Nanobody recognition of a transcriptional regulator from Bacilli

The surface that this nanobody covers on its target, a transcriptional regulator from Bacilli, is built from helices, parts of several strands and the adjoining loops. Aromatic and aliphatic side chains make up much of it, interspersed with charged and polar ones.

The target sequence, which may be one domain of the protein: MILYKLGSIRTNNFNDPEIMKKIGSMWENVFNKYDIENANMYAVYEEYESDYKGDYTLSLYTTKEYDADTIEVSLNDMTLYRCENREEIPKVWAKIWEDEEQNIIERKYDRDFEQYNSDNTINILISTK

The starting nanobody: QVQLQESGGGSVQAGGSLTLSCAASGYENEDYIIGWFRQAPGKENEGVAAILTSGKITTYADSVKGRFTISRDNAKDTVYLRMNSLKPEDTAIYYCASREFPPGKYSAKYYWGQGTQVTVSS

Here is the predicted structure of the unmutated complex.
């Protein structure tokens, strides 16, 4: 599938005091610039410096065509972690990190996806070996 | 709602030790990162150490690795930063901060304490 990049930030989960402002501003800019109310949206974790403790790029993508940078991806071989709602996203990511520390999964650290479903559930798709 | 109260700041000579405490309340589960940030005069705020509320994952800035230890009391909503071998460059206001992690599509809550001064004299 082809995804169109709408915005991005560079951050770190543990040591960036500006992370929440960066993420909020990115979403606000995307909502103001693009008509995405009914678009299929993905948050994509990419350009990892190292593992989950390192710096990464967080980007917003859509399947809706725009004059923007694109990626072509396949989600078929990814490890799925399901969130019933947005409030579960933090604990599901904590579970993912604990799983990799325990060698339950082996992450590739190429690209990982948050897929926002129309029923308000979220699929977190982890690239694994 | 999460509330944070720092304590344990003060003045110490280089090579000394201090332990900062962050009393954190309002957690209902293990969804939060609690961390310490510091800001020296004229410098940007920087991350020092962080711990997941589960207690299983910790991180440290390179400048403090081997000298600082972050920990959480299992039975209490308190996070500690034990600072050993303190240097004058560790002088800063230290802030406890807590946030949901990672924030995804929606804003997570981010809570800051008031800050506590640490001064290291040469």
């Amino acid at each position: 599938m082809i995804l169109y990049k709408l915005g991005s930030i560079r951050t770190n989960n543990f040591n960036d005091p500006e992370i929440m402002k960066k993420i909020g501003s990115m979403w606000e800019n995307v909502f103001n610039k693009y008509d995405i109310e009914n678009a299929n949206m993905y948050a994509v974790y990419e350009e990892y410096e190292s593992d989950y403790k390192g710096d990464y790029t967080l980007s917003l993508y859509t399947t809706k065509e725009y004059d923007a940078d694109t990626i072509e991806v396949s989600l078929n071989d990814m490890t799925l972690y399901r969130c019933e709602n947005r409030e579960e996203i933090p604990k599901v990511w904590a579970k993912i990190w604990e799983d990799e520390e325990q060698n339950i999964i082996e992450r590739k650290y190429d690209r990982d996806f948050e897929q926002y479903n129309s029923d308000n559930t979220i699929n977190i798709l982890i690239s694994t070996k | 709602q999460v509330q944070l109260q720092e304590s344990g700041g003060g003045s110490v000579q280089a090579g000394g030790s201090l332990t900062l405490s962050c009393a954190a309340s309002g957690y209902e589960n293990e969804d939060y990162i609690i961390g310490w940030f510091r800001q020296a005069p004229g410098k940007e705020n920087e991350g020092v150490a962080a711990i997941l509320t589960s207690g299983k994952i910790t991180t440290y800035a390179d400048s403090v690795k081997g000298r600082f230890t972050i920990s959480r009391d299992n039975a209490k909503d308190t996070v500690y930063l034990r600072m050993n071998s303190l240097k004058p460059e560790d002088t800063a206001i230290y802030y406890c901060a807590s946030r949901e992690f990672p924030p995804g599509k929606y804003s997570a809550k981010y809570y800051w304490g008031q800050g506590t001064q640490v001064t290291v004299s040469s």

Numbering is sequential along each chain and follows no antibody convention. Every structure and binding outcome described here is computed rather than measured. Each variant is made from and compared with the reference, the best design so far.

The first change is Arg99Trp in the binder's CDR3. The arginine hydrogen-bonds to the backbone of target Asn13 and rests against target Met20. Predicted binding goes up, and the variant becomes the reference. Tryptophan keeps the hydrogen bond and lies against target Phe14, probably suiting the site because it combines a donor with a broad nonpolar face.

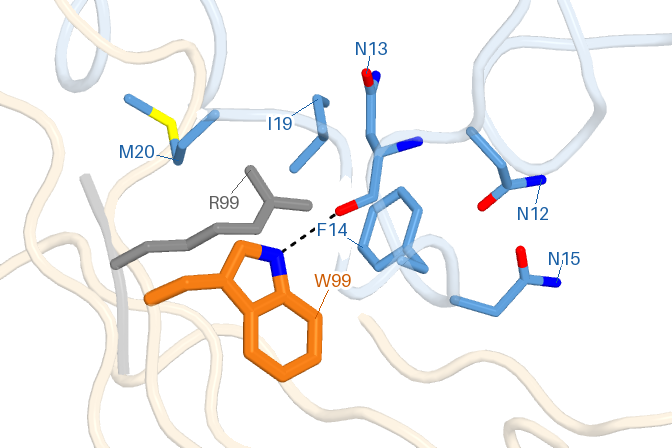
Arg99Trp near target Asn13, Phe14 and Met20, with the old side chain gray, the new one orange and target residues blue. The close-ups each come from a single predicted structure, whose polar contacts are dashed; the description keeps to bonds found in a majority of the models.

Pro102Lys replaces a CDR3 proline that sits against target Trp93. This variant should bind less tightly than the reference, so proline stays. The lysine cannot be placed reliably, which leaves no contacts to interpret, though a long, charged side chain may fit poorly in these largely nonpolar surroundings.

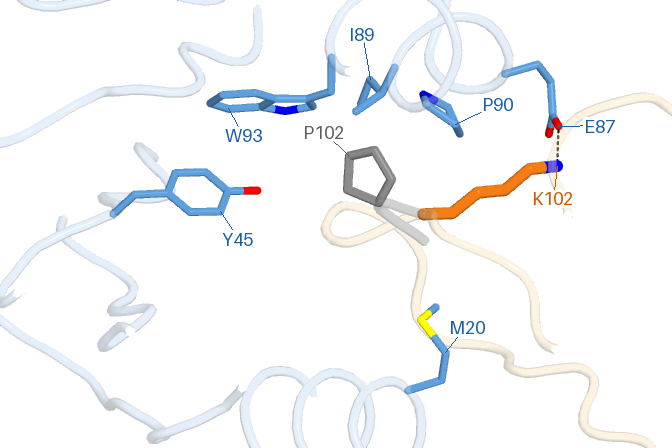
Pro102Lys among target Tyr45, Ile89, Pro90 and Trp93.

In CDR2, Leu52Phe replaces a leucine that only grazes target Ala94. The predicted advantage goes to the reference. The ring makes fuller contact with that alanine, but binder Glu100 loses its contact with target Pro90. Making room for the ring may displace other parts of the binder.

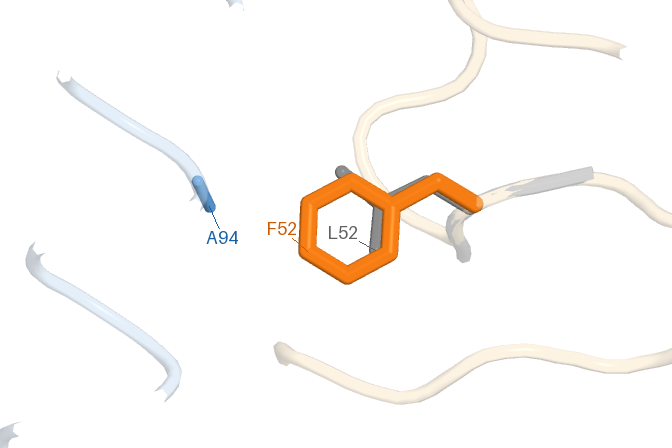
Leu52Phe beside target Ala94.

Tyr106Trp enlarges a CDR3 ring that just reaches target Trp27 and Phe31. Computed binding rises, and the change is carried forward. The tryptophan settles against target Trp27, plausibly because its larger ring spans a gap. Elsewhere, binder Asp31 and Phe101 replace Glu100 in contact with target Pro90, so the benefit may extend beyond the ring itself.

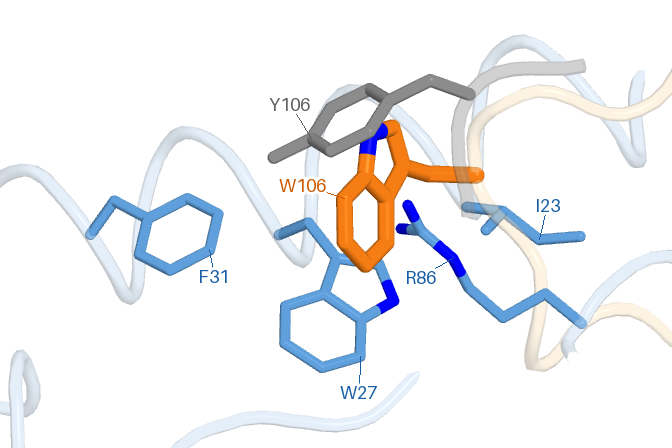
Tyr106Trp with target Ile23, Trp27, Phe31 and Arg86.

Pro102Gly removes the proline ring, which in this reference brushes target Tyr45, Ile89 and Glu114. The variant should bind about as well as the reference, and it is not adopted. Glycine also makes only light contact. Binder Pro103 gains target Ala43 and Glu114, while the salt bridge between binder Lys56 and target Glu98 disappears, and these effects may cancel.

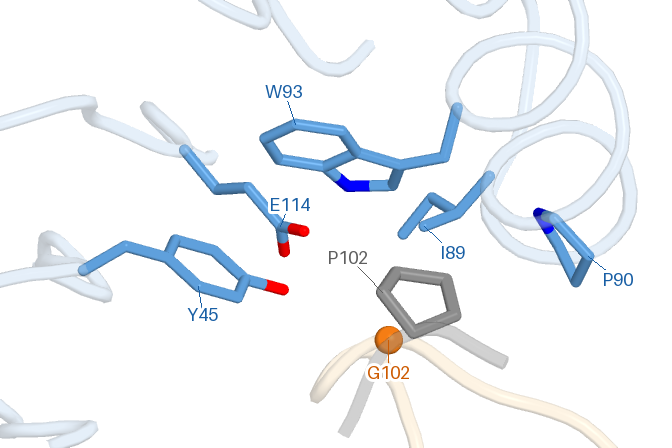
Pro102Gly near target Tyr45, Ile89 and Glu114.

Ala50Val adds bulk to a CDR2 residue whose methyl group meets target Phe14. The prediction favors the reference by a wide margin. No dependable placement emerges for the valine. One reasonable inference is that the space beside the target's ring admits a methyl group but not a branched side chain.

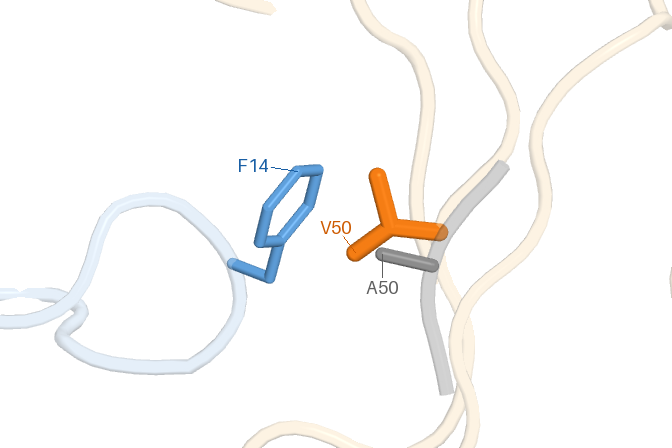
Ala50Val beside target Phe14.

Trp99Leu replaces the tryptophan that bonds to the backbone of target Asn13 and lies against target Phe14. Predicted binding falls sharply, and tryptophan stays. The leucine's position is uncertain. Both arginine and tryptophan can donate a side-chain hydrogen bond, whereas leucine cannot, which together with the loss of the aromatic face may explain the drop.

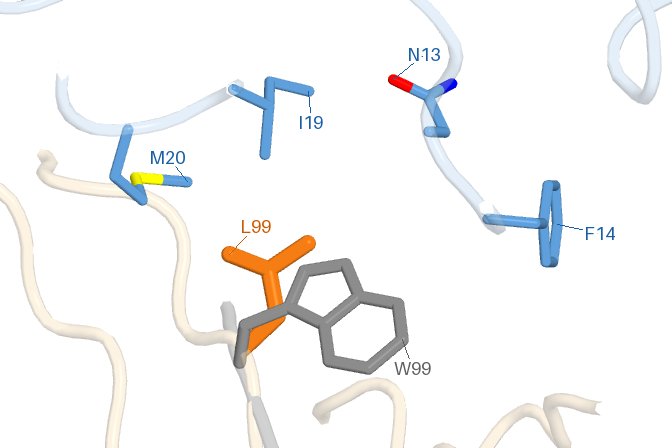
Trp99Leu with target Asn13, Phe14, Ile19 and Met20.

Pro102His puts an imidazole where proline lightly meets target Tyr45, Ile89 and Glu114. The variant is expected to bind less tightly than the reference. Histidine reaches target Ile89 and Pro90, but binder Phe101 parts from target Trp93, and binder Phe37 from target Asp16. Taken with the lysine result, this suggests that larger polar side chains here disturb the loop's fit.

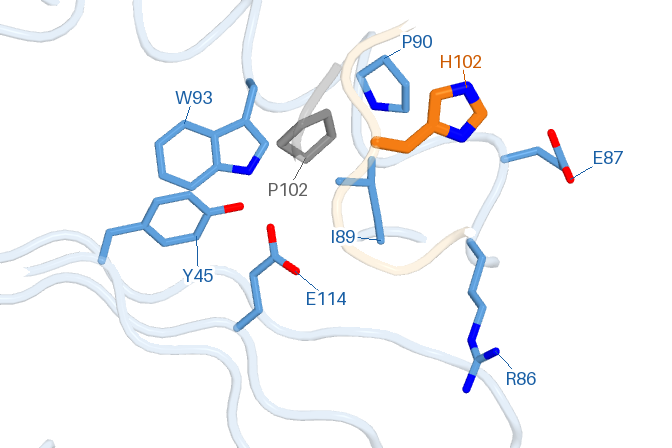
Pro102His among target Tyr45, Ile89, Pro90, Trp93 and Glu114.

Phe101Trp enlarges a CDR3 side chain lodged against target Pro90, Trp93 and Trp97. In computed binding, the reference has the advantage. Of those partners the tryptophan keeps only Trp97, and a new backbone hydrogen bond from binder Gly104 to target Arg86 apparently does not compensate. The indole may be too large to sit as the phenyl ring does.

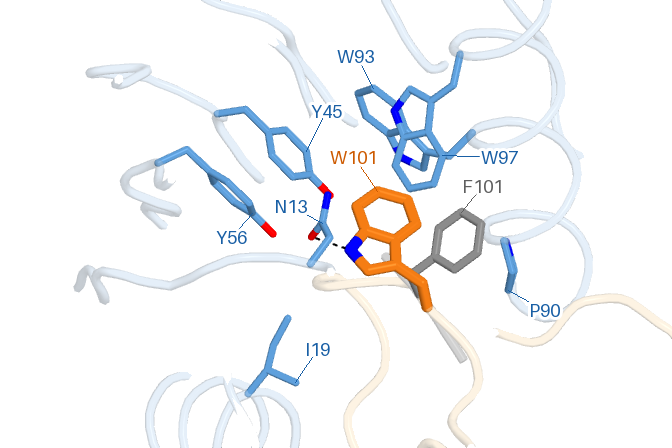
Phe101Trp near target Pro90, Trp93 and Trp97.

Thr58Trp alters a CDR2 residue that forms a backbone hydrogen bond with target Lys53. Modelled binding goes down. The bond survives, but the large ring finds no new partner, while binder Leu52 loses target Ala94 and binder Lys56 loses its salt bridge. The added bulk probably unsettles CDR2 for no return.

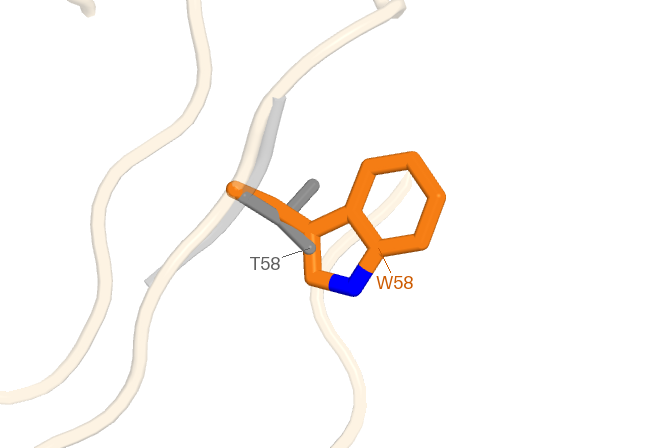
Thr58Trp, with no target residue close enough to be drawn.

Ile33Leu in CDR1 comes together with Ser54Lys and Ile57Val in CDR2. In the reference, Ile33 touches target Phe14, Ser54 hydrogen-bonds to target Glu98, and Ile57 lies against target Tyr52 and Trp97. The variant should bind less tightly than the reference. On the target, the leucine keeps Phe14, the lysine only skims Glu98, and the valine keeps Tyr52 but trades Trp97 for Phe14. The lost hydrogen bond and packing may both matter, but the cost cannot be assigned to any single change.

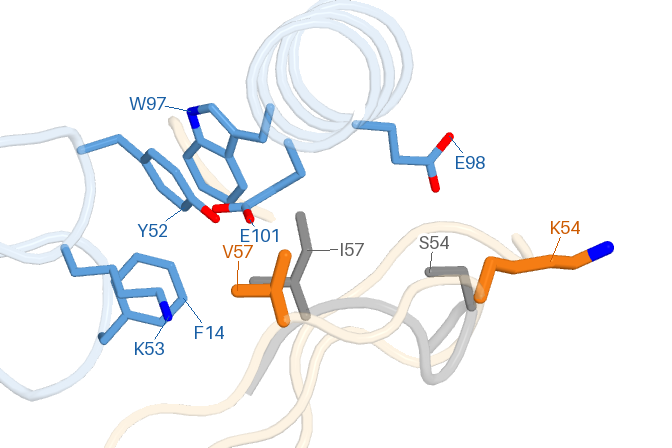
Ile57Val and Ser54Lys with target Phe14, Tyr52, Trp97 and Glu98.

Leu52Asn substitutes an amide for a leucine that now contacts target Phe14, Ala94 and Trp97. The predicted advantage lies heavily with the reference. Asparagine holds no lasting contact with the target, and CDR3 contacts rearrange. Since phenylalanine also fares worse than leucine, this site seems to need both nonpolar character and moderate size.

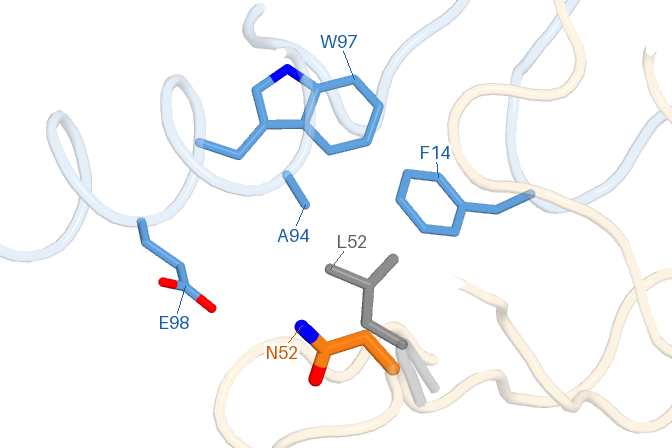
Leu52Asn among target Phe14, Ala94, Trp97 and Glu98.

Ile57Phe introduces a ring where isoleucine meets target Tyr52 and Trp97. Computed binding drops steeply, and isoleucine is retained. The phenylalanine has no trustworthy modelled position, so the contacts offer no explanation. A rigid ring may simply not fit between these aromatic neighbors.

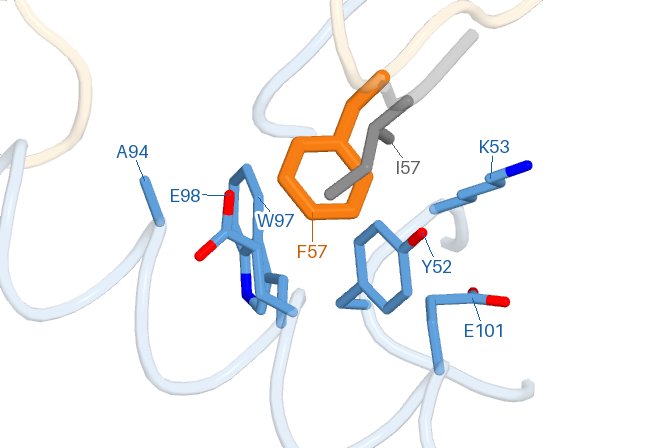
Ile57Phe near target Tyr52, Lys53 and Trp97.

Tyr110Met exchanges a CDR3 ring resting on target Met20 for a flexible, nonpolar chain. This variant should bind far more tightly than the reference, and it takes its place. Methionine touches both Pro17 and Met20 of the target, probably following that surface more closely than a flat ring can. Binder Phe101 also shifts, leaving target Pro90 and reaching target Ile19 and Tyr45, so a reseating of CDR3 may contribute.

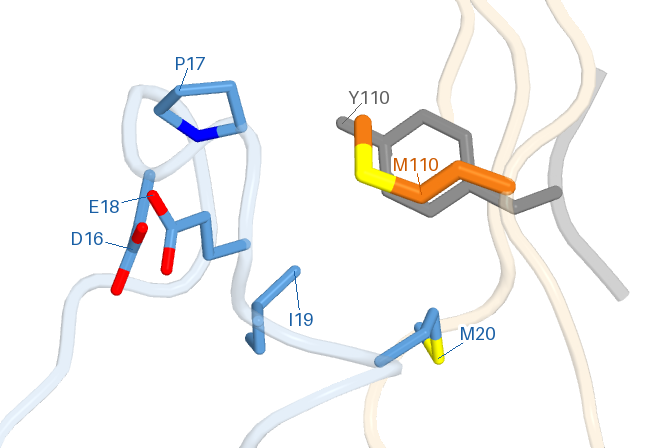
Tyr110Met beside target Pro17, Ile19 and Met20.

Pro102Gly is now made in the reference containing Met110, where the proline sits against target Ile89 and Trp93. The predicted advantage goes to the variant, which becomes the reference. Glycine itself makes only glancing contacts, but binder Pro103 reaches target Ala43 and Leu58, and binder Gly104 gains a backbone hydrogen bond to target Arg86. Removing the ring probably lets these neighbors settle closer. The same change was neutral before Tyr110Met, so its value appears to depend on the rest of the loop.

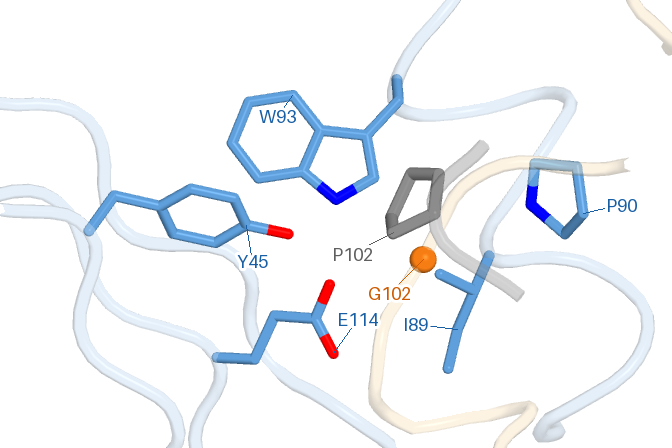
Pro102Gly with target Tyr45, Ile89, Trp93 and Glu114.

Lys105Arg changes a CDR3 lysine that lies along target Glu87 and Pro90 and forms a salt bridge with the glutamate. Predicted binding stays about level, and lysine is kept. Arginine adds contact with target Arg86 and Ile89 but lacks the salt bridge, and binder Phe101 loses target Asn13 and Ile19. The broader packing seems merely to offset the losses.

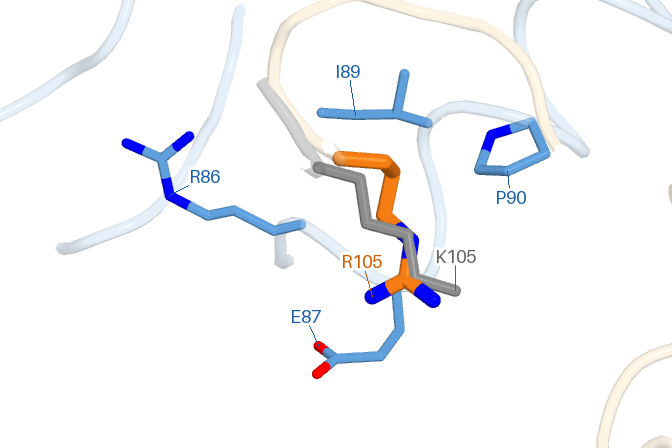
Lys105Arg near target Arg86, Glu87, Ile89 and Pro90.

Gly104Tyr adds a side chain to a CDR3 residue whose backbone hydrogen-bonds to target Arg86, Glu114 and Tyr116. The variant is expected to bind less tightly than the reference. Tyrosine lies against target Trp27, Arg86 and Tyr116, but the hydrogen bonds are gone. Glycine likely permits a close backbone approach that is worth more than the ring's packing.

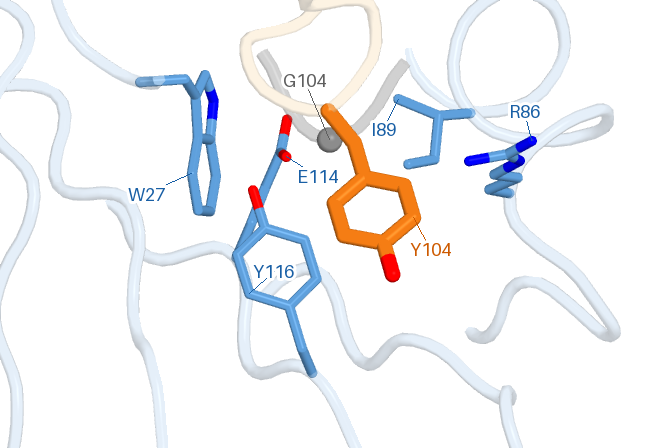
Gly104Tyr among target Trp27, Arg86, Glu114 and Tyr116.

Asp31Tyr, Gly55Thr and Phe101Val together alter all three CDRs. Binder Asp31 touches target Pro90 and Lys91, binder Gly55 has no consistent partner, and binder Phe101 meets target Asn13, Ile19, Tyr45, Tyr56, Trp93 and Trp97. Computed binding favors the variant, and all three changes are kept. On the target, the tyrosine adds Ala94, the threonine reaches Glu98, and the valine retains Asn13, Trp93 and Trp97. Binder Ser54 loses its hydrogen bond to target Glu98. Added packing along this target helix may outweigh the losses, but the separate contributions are unknown.

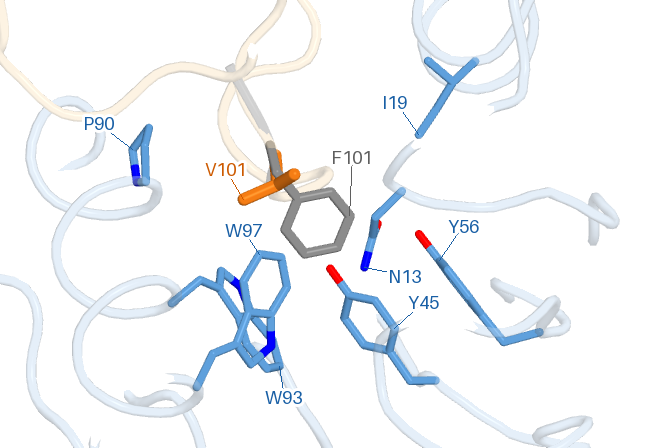
Phe101Val with target Asn13, Ile19, Tyr45, Tyr56, Trp93 and Trp97.

This variant is the best design overall. It carries Asp31Tyr, Gly55Thr, Arg99Trp, Phe101Val, Pro102Gly, Tyr106Trp and Tyr110Met, and it is predicted to bind far better than the starting nanobody, with a confidently modelled interface.

Its sequence: QVQLQESGGGSVQAGGSLTLSCAASGYENEYYIIGWFRQAPGKENEGVAAILTSTKITTYADSVKGRFTISRDNAKDTVYLRMNSLKPEDTAIYYCASWEVGPGKWSAKMYWGQGTQVTVSS

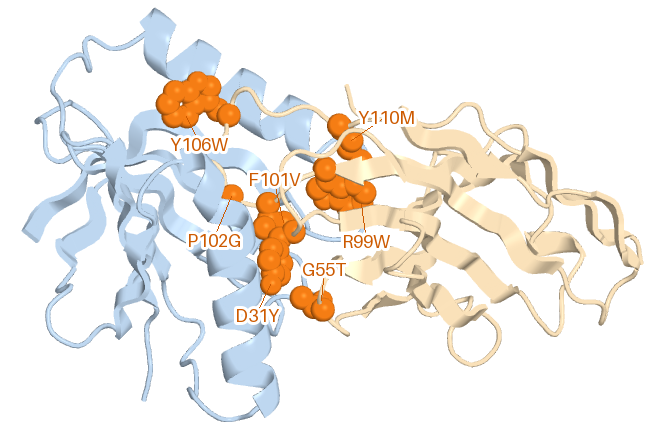
The whole final complex, with the target pale blue, the binder pale orange and the side chains that differ from the start as orange spheres.

The predictions favor a binder that surrounds the target's stretch from Asn13 to Met20 with closely fitted, mostly nonpolar side chains. Binder position 99 does best with tryptophan, which supplies both a hydrogen bond and an aromatic face, position 110 with flexible methionine, and position 50 with small alanine. In the binder's CDR2, the medium-sized aliphatic Leu52 and Ile57 bridge target Phe14 and Trp97. Binder Tyr31, Thr55 and Val101 are favored as a set along the target helix that bears Trp97.

Further along CDR3, the predictions favor tryptophan at 106 against target Trp27, and either lysine or arginine at 105 beside target Glu87. Glycine is preferred at binder position 104, and at 102 once Met110 is present, apparently allowing the loop to reach the target's strands and make backbone hydrogen bonds. They disfavor added bulk at binder positions 50, 52, 57, 58, 101, 102 and 104, a polar amide at 52, and leucine at 99. On this surface, a new contact made at the expense of a neighbor's fit or a backbone hydrogen bond often brings no predicted gain.